# Shaping a minibinder against a dehydratase

The surface this binder covers on its target, a dehydratase, is made mostly of loops, with short stretches of strand and helix among them. Aromatic rings and leucines lie here beside charged side chains and exposed backbone. The binder is a helical miniprotein of 91 residues. Every structure and binding outcome below comes from computation, with nothing measured in the lab.

Target sequence: MTIVEKYWDDAREGDTCTSPNYVVTKERILAYADLTGDHTPVHVDEEYANASHFGCLVAHGLFGLSIADGLKTQSDYRFLPGMSLGWTWDFLLPIKVGDVLHVKFRVGSMRASKSRPDWGIVVLPSELINQDGQVVQRGEHRLMVPRRPEAL

Starting binder: MSRERIRAQLEVQARRMGAEDADEELEILRELMEPEIYERLLETDDLLRVAYQASMIHAMRSPRKPTRAEARESLRIAVAAYLRSGRYRNR

Each round alters the parent, meaning the best design so far, and is judged against it.

## Round 1: tyrosine 52 to leucine

With this replacement, the binder is predicted to bind far more weakly. Its Tyr52, on the fourth helix, rests against the target's Phe91, Leu92, Leu93 and Pro94, whereas the leucine variant has no reliable placement. Leucine is hydrophobic too, but probably cannot cover this patch as a broad ring does.

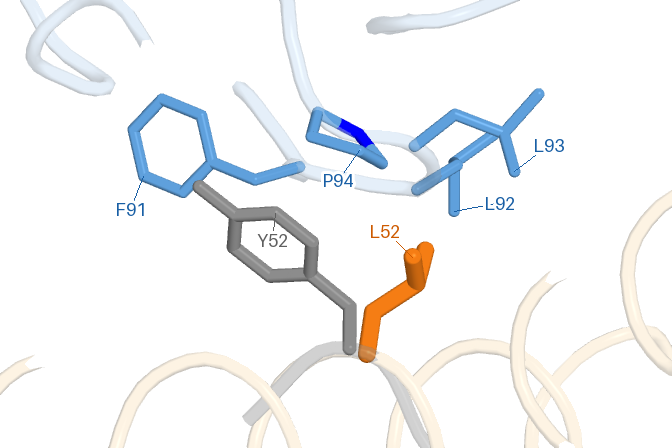
Tyrosine 52 to leucine, overlaid on the parent's pose by Phe91, Leu92, Leu93 and Pro94, with the old side chain gray, the new one orange and target residues blue. In every panel, a dashed line is a polar contact in that particular model; the text counts only contacts that most of the models share.

## Round 2: arginine 87 to valine

Predicted binding gets worse. Arg87 reaches from a binder loop to form a salt bridge with the target's Asp90. Short, uncharged valine cannot supply that pairing, which may be why the modelled complex becomes uncertain.

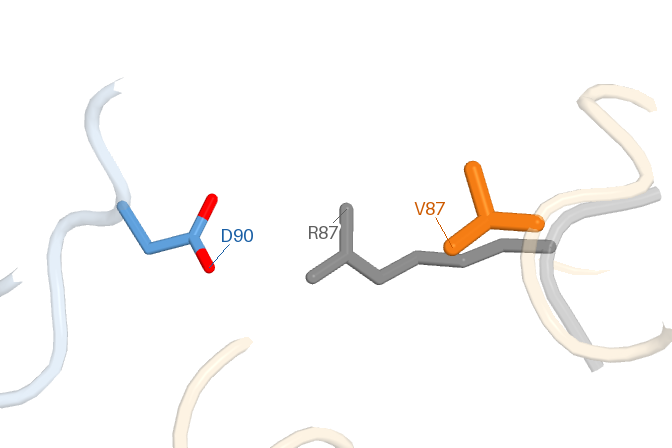
Arginine 87 to valine, with the target's Asp90.

## Round 3: methionine 56 to serine

The variant is expected to bind much worse. Met56, a turn along the helix from Tyr52, lies against the target's Phe54. Flexible, nonpolar methionine suits an aromatic face, and small, polar serine would likely leave it uncovered. No dependable pose emerges.

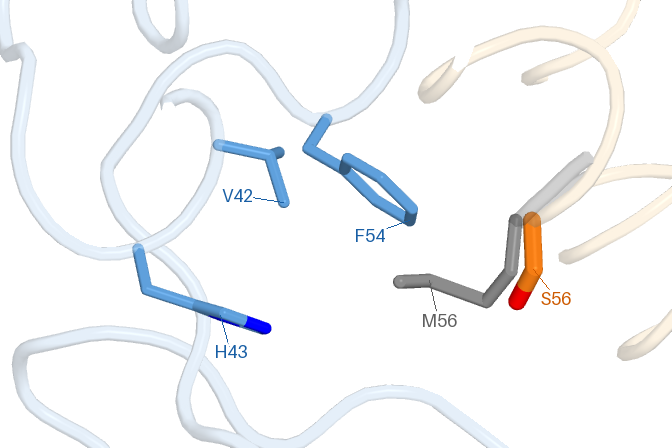
Methionine 56 to serine, near the target's Val42, His43 and Phe54.

## Round 4: proline 63 to glutamine

Here the prediction is for far weaker binding. Pro63, in the loop after the binder's fourth helix, nestles against the target's Tyr48 and shares a backbone hydrogen bond with its Ser52. Glutamine leaves the docking unresolved, perhaps because proline's rigid ring held the loop in shape. The starting design remains the parent.

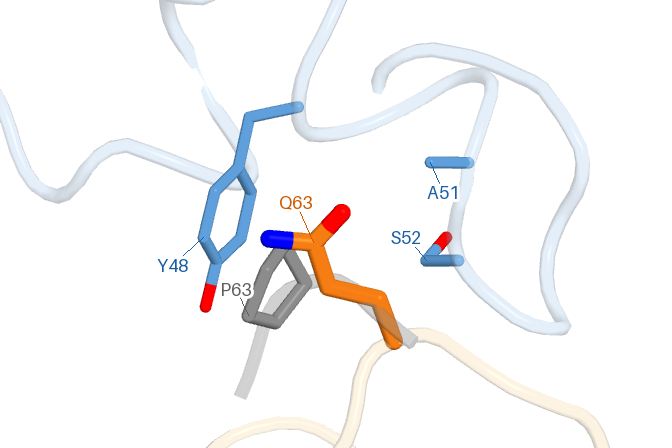
Proline 63 to glutamine, beside the target's Tyr48, Ala51 and Ser52.

## Round 5: arginine 16 to asparagine

This design is predicted to bind more tightly, and it becomes the parent. On the binder's first helix, Arg16 hydrogen-bonded with the target's Pro94 backbone and Lys96, and formed a salt bridge with Asp99. Asn16 gives these up and merely grazes the target's His53, while the binder's Met1 gains contact with the target's Val135. Removing a long side chain may let the helix settle differently, though the contacts alone do not explain the gain.

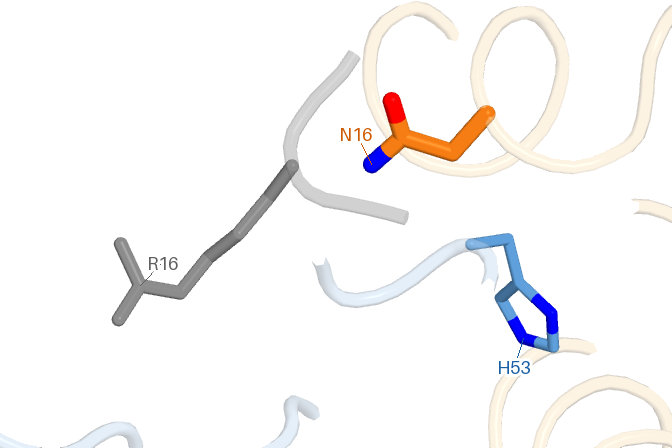
Arginine 16 to asparagine near the target's His53, with the old binder overlaid on the new pose.

## Round 6: arginine 64 to asparagine

Predicted binding is essentially unchanged, so the parent stays. The binder's loop residue Arg64 only brushes the target's Ala51 and Ser52, and Asn64 brushes Ala51. Neither seems to contribute much.

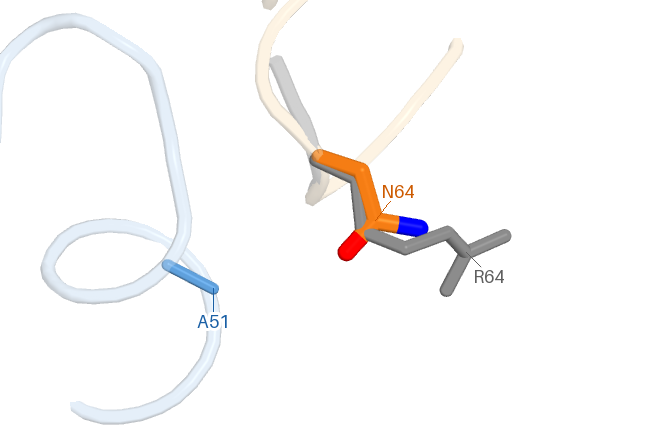
Arginine 64 to asparagine, by the target's Ala51.

## Round 7: methionine 1 to tryptophan and leucine 48 to tyrosine

Together these are predicted to bind much more weakly. In the parent, the terminal Met1 touches the target's Val135, and Leu48 on the fourth helix meets the target's Leu92. The variant cannot be placed with confidence. Either larger ring might crowd the interface, but their effects cannot be separated.

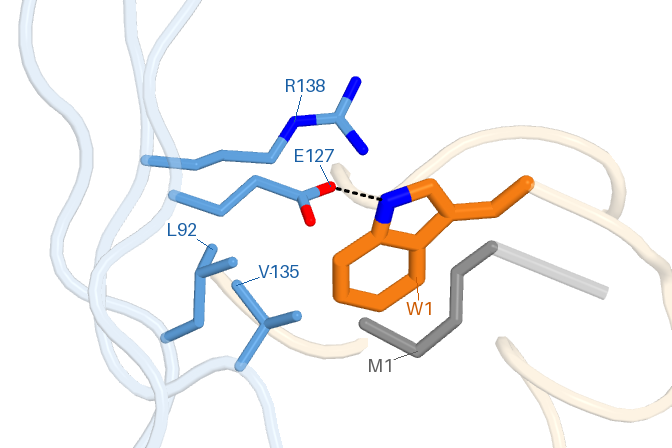
Methionine 1 to tryptophan, with the target's Leu92, Glu127, Val135 and Arg138.

## Round 8: leucine 48 to isoleucine

The binder is predicted to bind worse. Ile48 still meets the target's Leu92, but the binder's Gln9 loses contact with the target's Gln134, and its Asp45 comes close to the like-charged target Asp90. Isoleucine branches nearer the backbone, which may nudge the helix out of position.

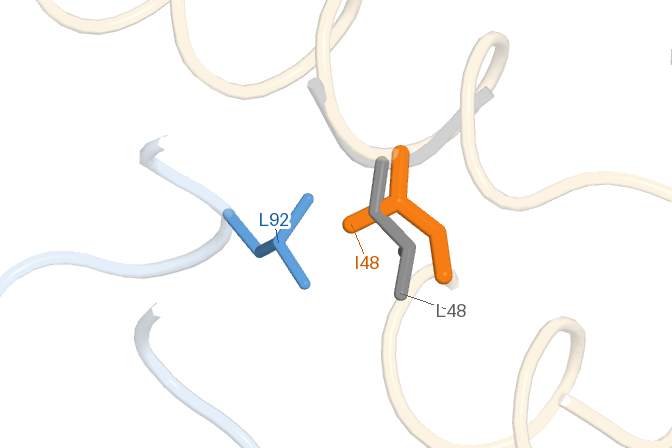
Leucine 48 to isoleucine, against the target's Leu92.

## Round 9: leucine 48 to methionine and serine 55 to threonine

Much weaker binding is predicted for this pair. Met48 keeps the contact with the target's Leu92 and extends to Leu93. Further along the helix, Ser55 had a backbone hydrogen bond to the target's His53 and leaned on Phe54, while Thr55 hardly reaches either. Threonine's extra methyl group might fit poorly, although neither replacement is tested alone.

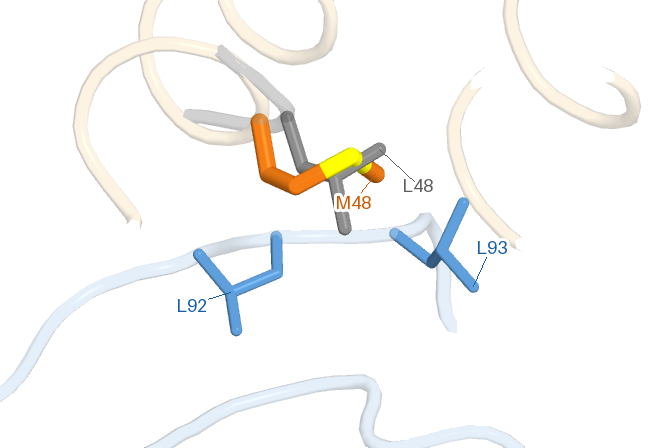
Leucine 48 to methionine, with the target's Leu92 and Leu93.

## Round 10: aspartate 45 to serine

The serine version is predicted to bind better and takes over as parent. Asp45, on the binder's fourth helix, touched the target's Leu92 and Arg138, forming a salt bridge with the latter. Ser45 retains only the Leu92 contact. A neutral residue may sit more comfortably beside that leucine and near the target's acidic Asp90, outweighing the lost bridge.

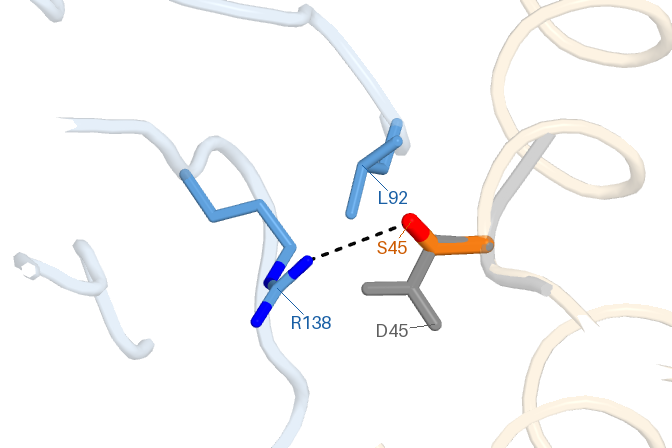
Aspartate 45 to serine, near the target's Leu92 and Arg138.

## Round 11: tyrosine 52 to phenylalanine

The variant is predicted to bind about as well as the parent and is not kept. Like tyrosine, the binder's Phe52 covers the target's Phe91 through Pro94. Considered alongside the leucine of round 1, this suggests that the ring matters and the hydroxyl is dispensable.

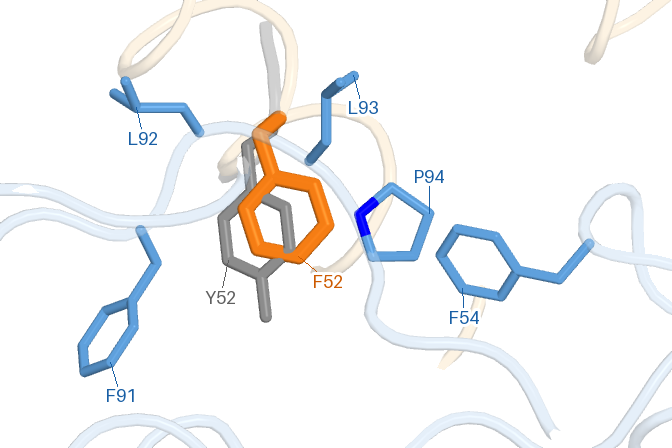
Tyrosine 52 to phenylalanine, among the target's Phe54, Phe91, Leu92, Leu93 and Pro94.

## Round 12: asparagine 16 to proline

Predicted binding weakens sharply. The binder's Asn16 only skims the target's His53 and Lys96, yet with proline no convincing pose is found. Proline restricts the backbone and removes an amide hydrogen, which this parent's first helix may not accommodate.

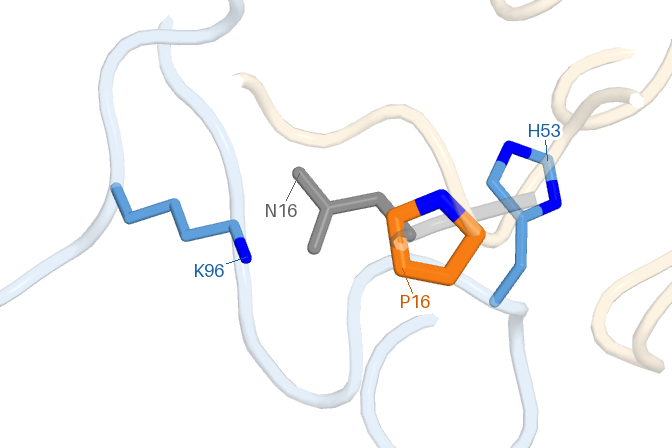
Asparagine 16 to proline, overlaid on the parent's pose near the target's His53 and Lys96.

## Round 13: alanine 19 to tyrosine and tyrosine 52 to phenylalanine

This combination is predicted to bind more tightly, and both replacements carry forward. Binder position 19, in a loop, makes no lasting target contact as either residue, and Phe52 preserves the contacts with the target's Phe91 through Pro94. Since Phe52 alone was neutral on the same parent, the gain points to Tyr19, by itself or in combination. The contacts do not reveal how.

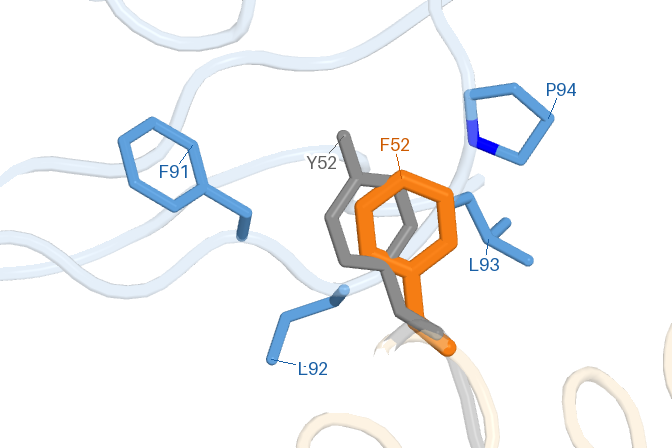
Tyrosine 52 to phenylalanine, with the target's Phe91, Leu92, Leu93 and Pro94.

## Round 14: asparagine 16 to proline

This time the design is predicted to bind better, and it becomes the parent. Pro16 makes only glancing contact with the target's His53. Elsewhere, the binder's Gln13 gains a hydrogen bond to the target's Leu92 backbone and contact with Leu93, and its Ser55 gains a hydrogen bond to His53. Only Tyr19 and Phe52 distinguish this variant from that of round 12, so proline's effect on the helix appears to depend on its surroundings.

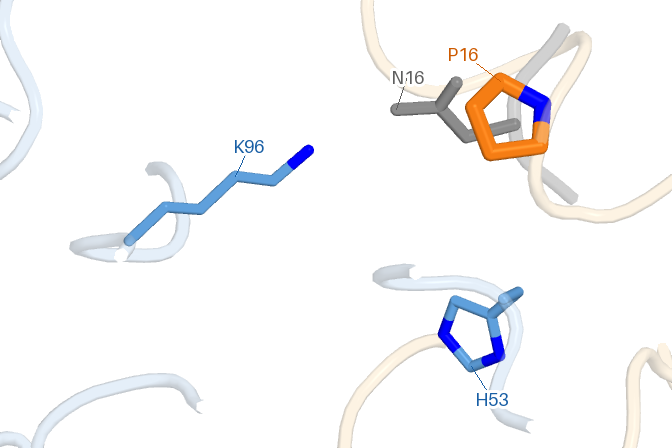
Asparagine 16 to proline, by the target's His53 and Lys96.

## Round 15: lysine 65 to arginine

Predicted binding holds level, and the parent is retained. Both side chains lie against the target's His53 from a binder loop, and their similar length and charge seem to serve equally.

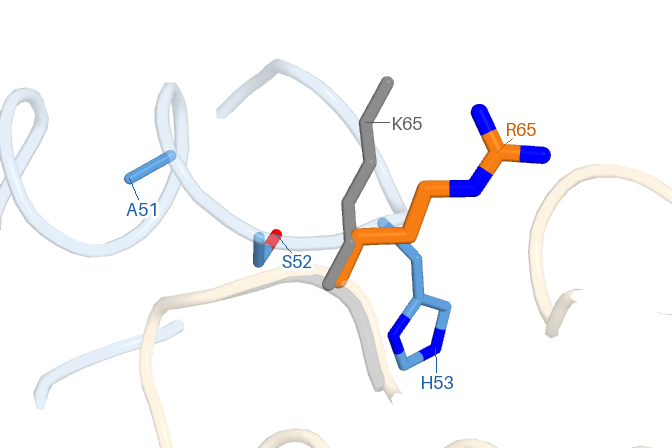
Lysine 65 to arginine, beside the target's Ala51, Ser52 and His53.

## The final design

The best design comes from round 14 and carries Pro16, Tyr19, Ser45 and Phe52. It has a confidently modelled interface and is predicted to bind far more tightly than the start.

Final binder: MSRERIRAQLEVQARPMGYEDADEELEILRELMEPEIYERLLETSDLLRVAFQASMIHAMRSPRKPTRAEARESLRIAVAAYLRSGRYRNR

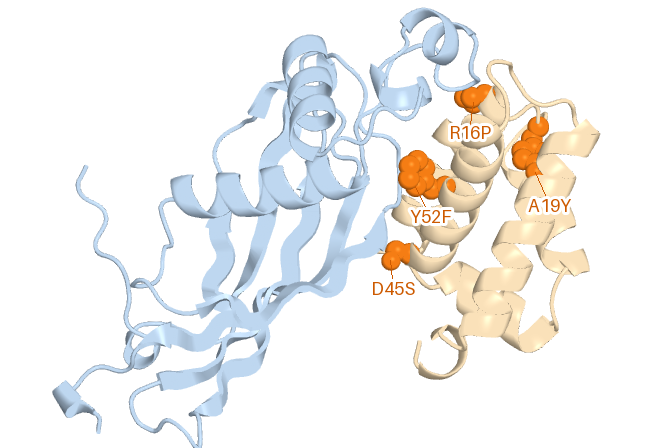
The final complex, with the target pale blue, the binder pale orange and side chains that differ from the start as orange spheres.

## What this target wants

The predictions favor a hydrophobic face on the binder's fourth helix: an aromatic ring at 52 over the target's Phe91 through Pro94, leucine at 48 against Leu92, and methionine at 56 against Phe54. Around it, they favor proline at 63 by the target's Tyr48, arginine at 87 paired with Asp90, and small, neutral serine at 45. The binder's Gln13 and Ser55 add modelled hydrogen bonds to the target's Leu92 backbone and His53, while positions 64 and 65 tolerate the replacements tried.

The predictions argue against shrinking the side chains at 52 and 56, putting isoleucine at 48, or giving up Pro63 or Arg87. Salt bridges need judging individually, since the binder is predicted to bind better without those from positions 16 and 45. Proline at 16 is favored only in the design that already has Tyr19 and Phe52.